Mutating a nanobody against Prochlorococcus PurS

The target was PurS, a subunit of phosphoribosylformylglycinamidine synthase from Prochlorococcus: MDQFAVKVFVRLRPSVLDPAGEATKSASIKLGAEGIKSLRIGKMIEVKIEGDGENEVREKIDLLCDRLFANTVIEDYEYSLEKL

The starting nanobody (VHH) was: QVQLVESGGGSVQAGGSLRLSCAASGKTFDLRTMGWFRQAPGKEREGVAALNLAFGSTYYADSVKGRFTVSLDNAKNTVYLQMNSLKPEDTALYYCAAAESSGFNWENPKRYDYWGQGTQVTVSA

The two are predicted to dock like this:
């Protein structure tokens, strides 16, 4: 079995309100970071996983992303996969 | 409901170039992935290139890397496939596809919700 490193990026769809992003933007401006036009916060999930080839791992990661890592109604995701 | 219309196919000699267009209409605000697939006679439909609209990432089949480029014109809701250095083995019916989700394995045609009618590309030796 091969080992893979997976990085999953999850963020709210642009049309979805991001209250933490707005609060962080306000705080950043108060700290002197003028010119910030937008600020949005997401998450990155690092996964190490075993599998028989890239396709098997992609099927497992697709399942996890669709059912657990992201709420696909309001979030988008992307992942990268690297064989170790 | 989304409708996809491909154009730009045709015949070209090996080494030539073509640019395919896929115009999307209808409820396009929810689209998160657009991809290009192709099917040659007697072969299964295969992924060629895709664009993750949420993250801006592009993906290519190994057989077309460095020769094909996918791009988006947001103002026109149109995705392009620029095909350079064409080979006879690129001959196929090319389909545009779109999905309301992103991030999934871009090569999996079952993940795409909408499909165009296809446009023929023929590359002669």
């Amino acid at each position: 079995m091969d080992q893979f490193a997976v990085k999953v990026f999850v963020r709210l769809r642009p049309s979805v309100l991001d209250p933490a992003g707005e609060a962080t933007k306000s705080a950043s401006i108060k700290l002197g970071a003028e010119g910030i036009k937008s600020l949005r916060i997401g998450k990155m999930i690092e996964v190490k996983i075993e599998g028989d080839g890239e396709n098997e791992v992609r099927e497992k990661i697709d399942l996890l992303c669709d059912r657990l890592f992201a709420n696909t109604v309001i979030e988008d995701y992307e992942y990268s996969l690297e064989k170790l | 409901q989304v409708q996809l219309v491909e154009s730009g196919g045709g015949s070209v000699q090996a080494g030539g170039s073509l640019r395919l267009s896929c115009a999307a209409s209808g409820k396009t605000f929810d689209l998160r992935t657009m991809g290009w697939f192709r099917q040659a006679p007697g072969k299964e439909r295969e992924g060629v290139a895709a664009l993750n609209l949420a993250f801006g990432s592009t993906y290519y089949a190994d057989s077309v890397k460095g020769r094909f480029t996918v791009s988006l014109d947001n103002a026109k809701n149109t995705v392009y496939l620029q095909m350079n250095s064409l080979k006879p083995e690129d001959t196929a019916l090319y389909y545009c596809a779109a999905a309301e989700s992103s991030g999934f394995n871009w090569e999996n045609p079952k993940r795409y919700d909408y499909w165009g009618q296809g446009t023929q590309v023929t590359v002669s030796a």

The site spanned a strand surface of the target (F9, R11 and D76 to Y79), the loop residue R13, and a largely acidic helical face (N55, R58, E59, D62 and D66). The nanobody's CDR2 lay against the strands, CDR1 met R13 and D76, and CDR3 reached across to the helix. Residues are numbered sequentially along each chain, without an antibody numbering scheme.

All structures and outcomes here were computed, by predicting each complex and assessing its interface, and none was measured. Each mutant was compared with the parent sequence, meaning the best design up to that point.

Mutant 1. R111->K in CDR3 ranked about level with the parent sequence. The arginine had formed salt bridges with target D62 and D66, whereas lysine kept only the one to D66. The binder's N52 also lost its hydrogen bond to target E78. Retaining a positive charge beside the acidic helix may have been enough.

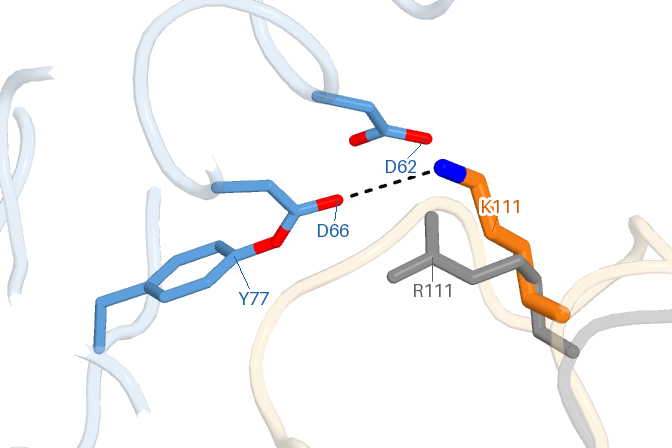
R111->K near target D62, D66 and Y77, with the old side chain in gray, the new one in orange and target residues in blue. Throughout, dashed lines are the polar contacts of just the one model drawn; the text counts only contacts that most of the models share.

Mutant 2. With D30->S in CDR1 and F55->M and Y59->P in CDR2, predicted affinity was lower. The binder's D30 had only grazed target R13, but F55 had rested against target F9, R11, D76, Y77 and E78, and Y59 had hydrogen-bonded to E78. The mutant could not be placed reliably. Methionine lacks a flat ring and proline lacks a hydroxyl, so either CDR2 change could have been responsible.

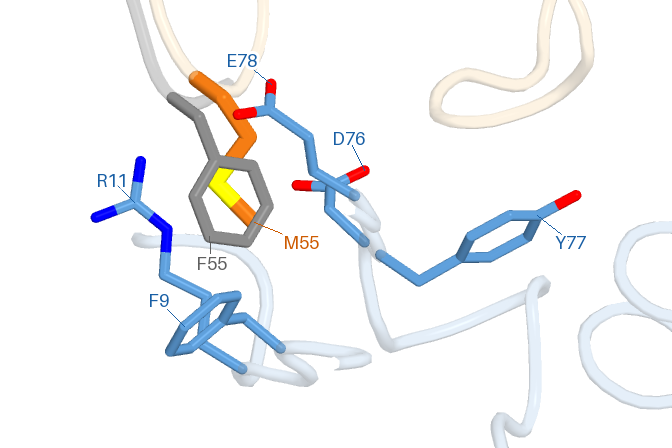
F55->M with target F9, R11, D76, Y77 and E78.

Mutant 3. G103->I in CDR3 ranked lower. The glycine had made a backbone-to-backbone hydrogen bond with target Y77, and the mutant had no dependable binding position. A bulky, branched side chain may have been hard to accommodate in this loop as it then stood.

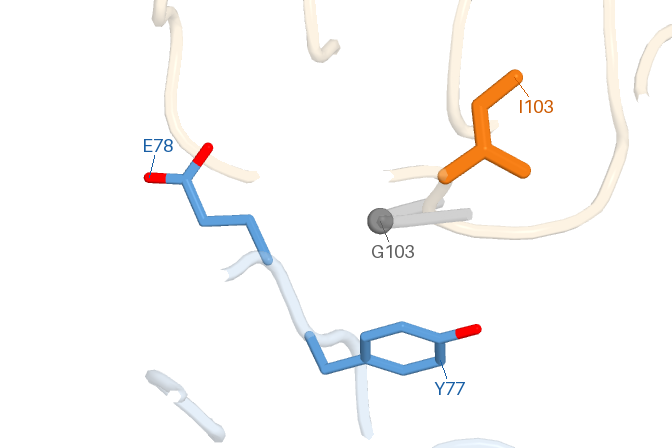
G103->I with target Y77 and E78.

Mutant 4. Combining G103->I and R111->K in CDR3 was expected to reduce affinity. The mutations affected the backbone link to target Y77 and the salt bridges to D62 and D66, and the complex was left uncertain. Given their separate results, the isoleucine was the likelier cause.

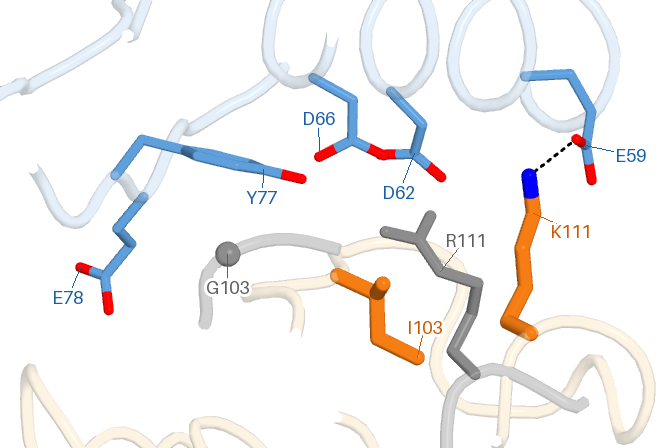
R111->K and G103->I with target E59, D62, D66, Y77 and E78.

Mutant 5. The modelled interface deteriorated with R32->S in CDR1 and F55->I in CDR2. The binder's R32 had formed a salt bridge with target D76 while lying against the like-charged R13. Serine could not supply that charge, and isoleucine probably covered the strands less well than phenylalanine. No trustworthy pose emerged, and the two effects could not be separated.

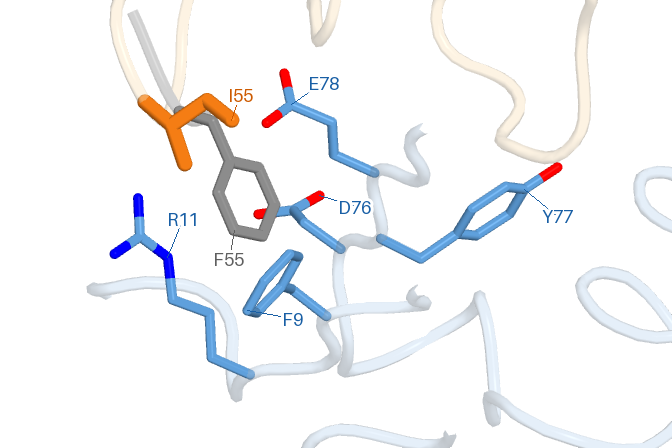
F55->I, laid onto the earlier design's pose, with target F9, R11, D76, Y77 and E78.

Mutant 6. F55->L in CDR2, together with E100->Y and G103->A in CDR3, ranked lower. The binder's E100 and G103 had bonded through their backbones to target R13 and Y77, respectively. New side chains might have disturbed those bonds by reshaping the loop, while leucine removed the ring from the strands. With the binding mode unresolved, no single mutation could be blamed.

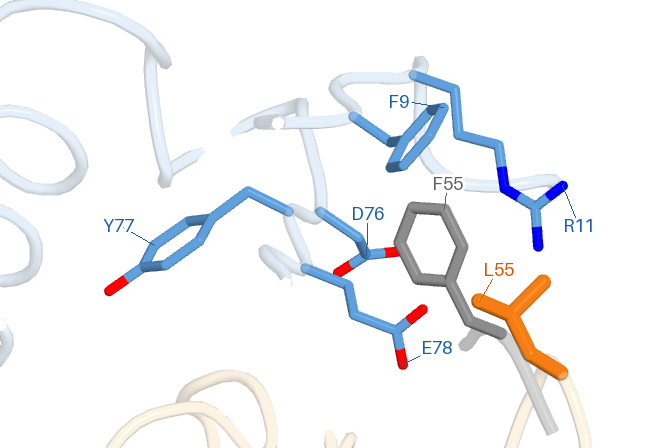
F55->L, laid onto the earlier design's pose, with target F9, R11, D76, Y77 and E78.

Mutant 7. S101->K and F104->G in CDR3 were expected to enhance affinity, and this mutant became the parent sequence. Position 101 exchanged a glancing contact with target R13 for one with D66. The binder's F104 had only brushed target D62 and Y77, and glycine lay lightly against these plus R58 and Y79. Elsewhere in the binder, R111 gained a hydrogen bond to target Y77, while N52 lost its bond to E78. Removing the ring may have let the loop settle, and lysine may have suited the acidic helix, but neither was tested alone.

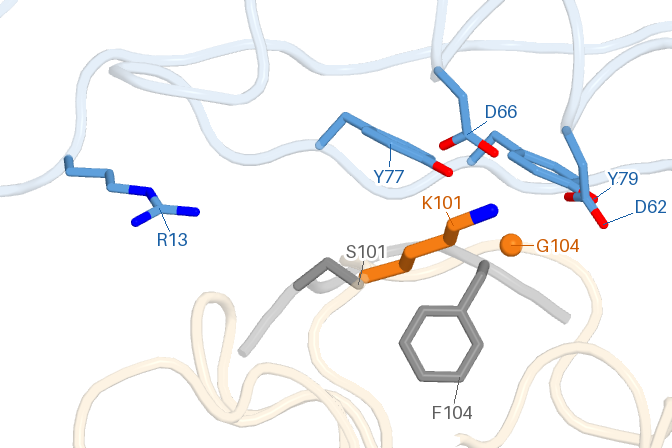
F104->G and S101->K with target R13, D62, D66, Y77 and Y79.

Mutant 8. Predicted affinity was far lower with S102->W and N105->D in CDR3. In the parent, S102 had hydrogen-bonded to target D76, while N105 had leaned on target R58 and bonded through its backbone to D62 and Y79. The mutant found no convincing position. Tryptophan may have been too large, and aspartate may have been repelled by the helix's acidic residues.

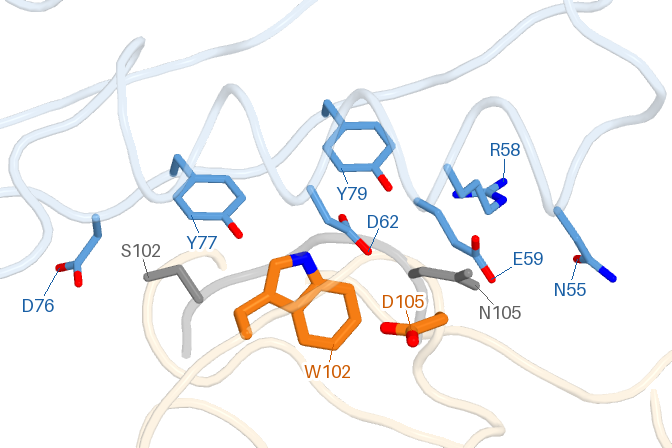
N105->D and S102->W with target N55, R58, E59, D62, D76, Y77 and Y79.

Mutant 9. S57->L in CDR2 ranked below the parent sequence. The serine had hydrogen-bonded to target E78, and the leucine mutant could not be docked with confidence. Replacing a small hydroxyl side chain with a larger hydrocarbon probably deprived that carboxylate of a partner.

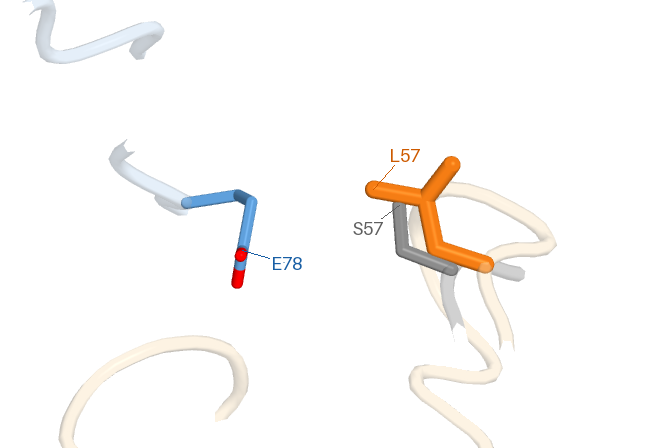
S57->L with target E78.

Mutant 10. D30->E in CDR1, with K101->R and N105->Y in CDR3, left predicted affinity essentially unchanged. Position 30 had no lasting target contact before or after. Arginine at 101 turned a faint contact with target D66 into a salt bridge. Tyrosine at 105 lay against target N55 and R58, hydrogen-bonded to N55, and kept the backbone bond to D62 but lost that to Y79. The added contacts brought no net benefit, and the mutations were not kept.

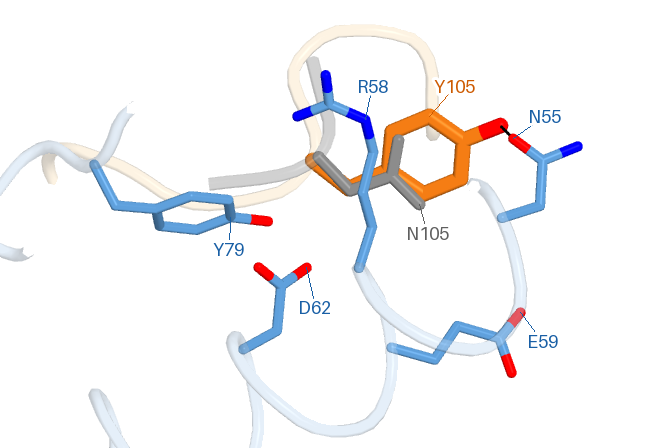
N105->Y with target N55, R58, E59, D62 and Y79.

Mutant 11. The modelled interface deteriorated sharply with N52->M in CDR2 and R111->N in CDR3. The binder's N52 had been only marginally in touch with target Y77 and E78, whereas R111 had formed salt bridges with D62 and D66 and a hydrogen bond to Y77. No reliable complex was obtained. Losing the positive charge was a plausible cause, although methionine may also have crowded CDR2.

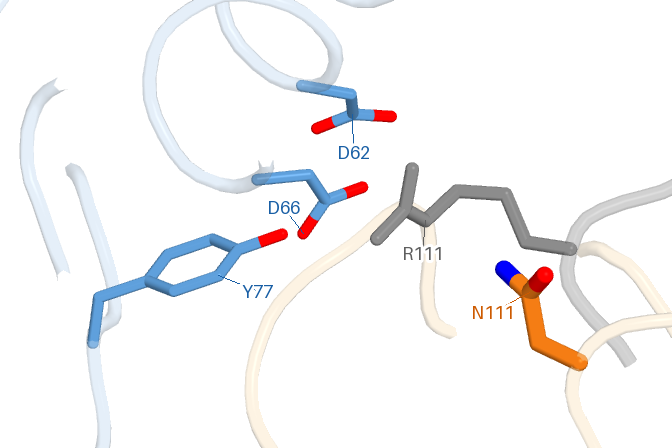
R111->N with target D62, D66 and Y77.

Mutant 12. N105->Y alone in CDR3 ranked about the same, so the parent sequence stayed. As in mutant 10, the tyrosine kept contact with target R58 and D62, added packing and a hydrogen bond at N55, and gave up the backbone bond to Y79. These gains and losses may have cancelled out.

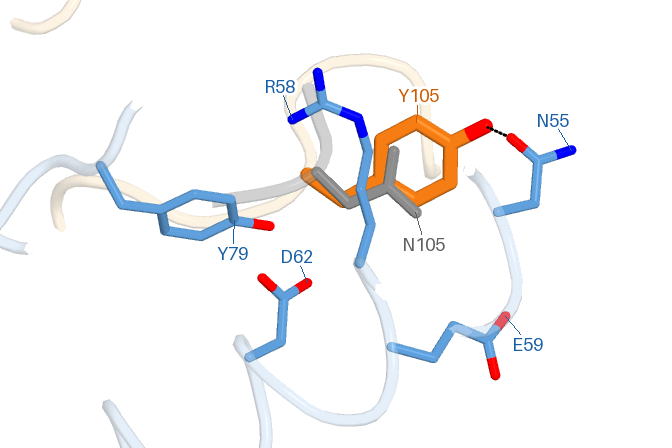
N105->Y with target N55, R58, E59, D62 and Y79.

Mutant 13. R32->H in CDR1, with G104->A and R111->K in CDR3, ranked far lower. The binder's placement became uncertain. Histidine, shorter and mostly neutral, was unlikely to replace the salt bridge to target D76. Alanine added bulk where glycine had skirted target R58, D62, Y77 and Y79, and lysine might not have preserved the arginine's hydrogen bond to Y77. Any of these could have contributed.

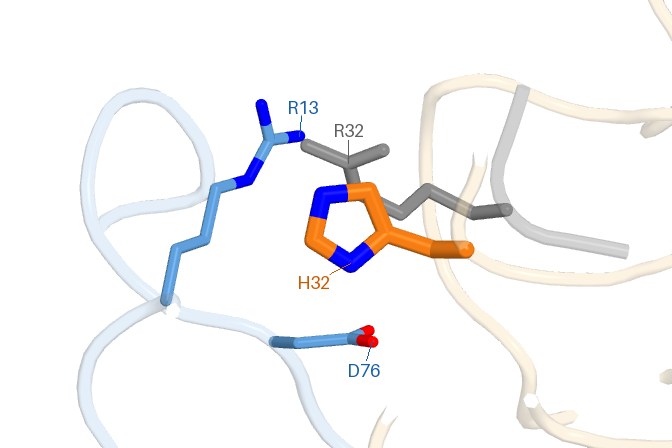
R32->H with target R13 and D76.

Mutant 14. F55->L alone in CDR2 was expected to reduce affinity greatly. The phenylalanine had lain across target F9, R11, D76, Y77 and E78, and with leucine no credible pose remained. This isolated change suggested that hydrophobicity was insufficient and the broad, flat ring mattered, consistent with mutants 2, 5 and 6.

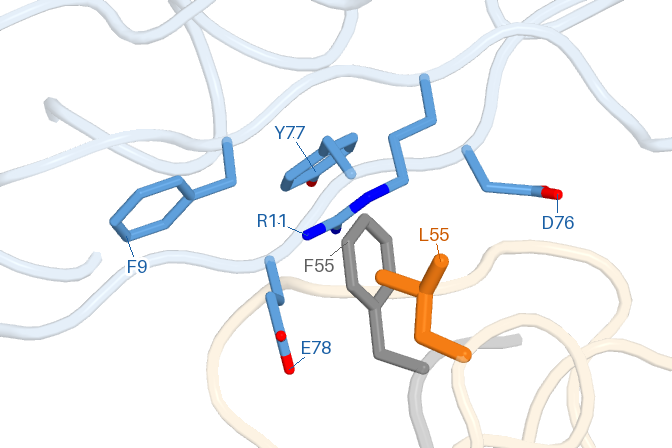
F55->L with target F9, R11, D76, Y77 and E78.

Mutant 15. With A54->I and S57->T in CDR2 and G104->L in CDR3, predicted affinity was much lower. The binder's A54 had nestled against target D76 with a backbone bond to R11, S57 had bonded to E78, and G104 had sat between the helix and strands. All three side chains grew, so crowding could explain why the model failed to settle on a position, though the culprit was unclear.

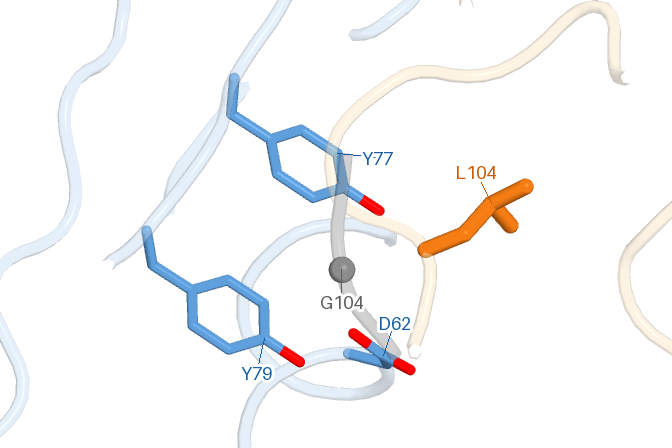
G104->L with target D62, Y77 and Y79.

Mutant 16. G103->I in CDR3 ranked higher and was carried into the parent sequence. Position 103 lost its backbone bond to target Y77, and the isoleucine made only light contact with D62 and Y77. The binder's R111 also lost its bond to Y77, but N52 gained one to the Y77 backbone and G104 gained a backbone bond to target D62. The same mutation had ranked lower in mutant 3, before K101 and G104 were present. The neighboring glycine may now have given the loop freedom to rearrange around it.

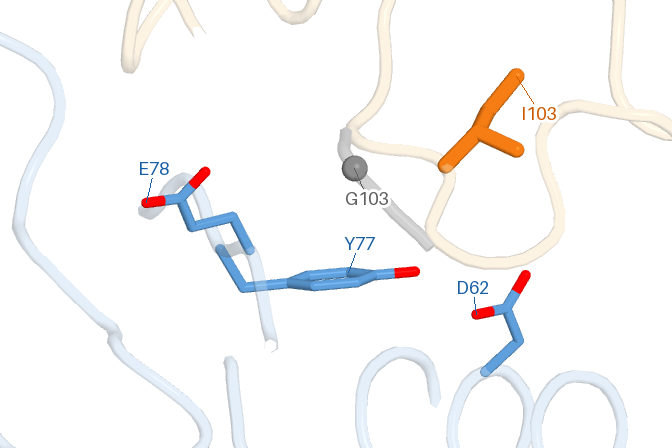
G103->I with target D62, Y77 and E78.

Mutant 17. The modelled interface improved with T33->I in CDR1, T58->E in CDR2 and R111->K in CDR3, and all three were kept. Binder positions 33 and 58 had no persistent target contact before or after, so any effect of theirs was probably indirect. At 111, the salt bridges shifted from target D62 and D66 to E59 and D62. The binder's N105 gained hydrogen bonds to target N55 and E59, and N108 gained one to E59, while the bonds from N52 to target Y77 and from E100 to target R13 disappeared. Closer engagement of the helix may explain the gain, but lysine, neutral in mutant 1, could not be given sole credit.

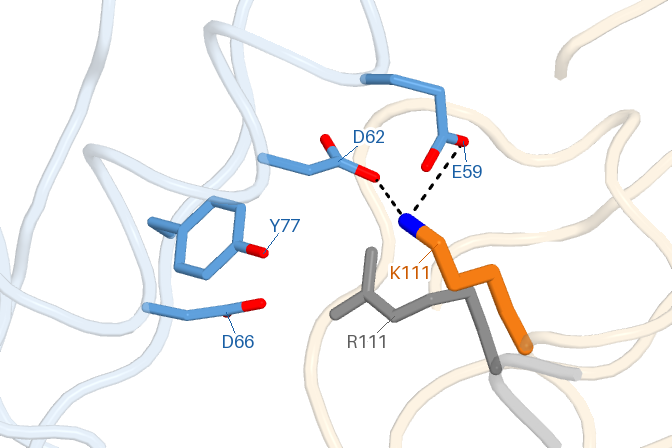
R111->K with target E59, D62, D66 and Y77.

Mutant 17 was the best design overall, carrying T33->I, T58->E, S101->K, G103->I, F104->G and R111->K. It ranked far higher than the starting nanobody, although its interface was predicted with only moderate confidence.

Its sequence was: QVQLVESGGGSVQAGGSLRLSCAASGKTFDLRIMGWFRQAPGKEREGVAALNLAFGSEYYADSVKGRFTVSLDNAKNTVYLQMNSLKPEDTALYYCAAAEKSIGNWENPKKYDYWGQGTQVTVSA

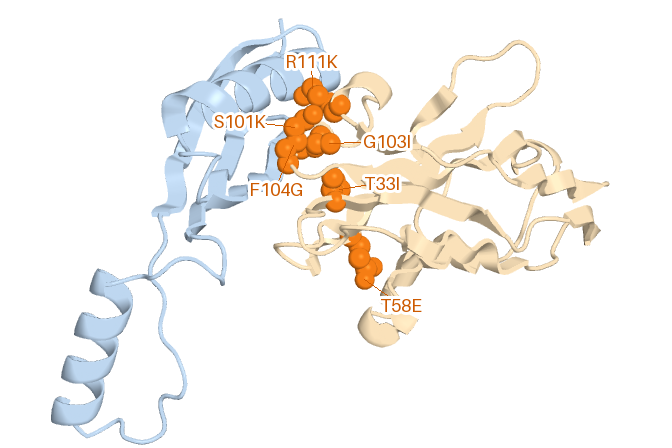
The whole final complex, with the target in pale blue, the binder in pale orange and side chains that differ from the start as orange spheres.

On the target's strands, the predictions favored an aromatic ring at binder position 55 and hydroxyl groups at 57 and 59 to meet target E78. They also retained a small residue at binder position 54 and an arginine at 32 to pair with target D76. The clearest changes to avoid were leucine at 55 or 57, since each lowered predicted affinity by itself. Support for the other positions came from contacts and combined mutations.

Toward the acidic helix, the predictions favored a positive side chain at binder position 111, a neutral hydrogen-bonding residue at 105, and N108 as a partner for target E59. Serine at 102 and glycine at 104 kept CDR3 bonded to target Y77, R58 and D62, and isoleucine at 103 helped only once K101 and G104 were in place. Mutants that added bulk at 102 or 104, placed an acid at 105 or removed the charge at 111 all ranked far lower, though always alongside other mutations.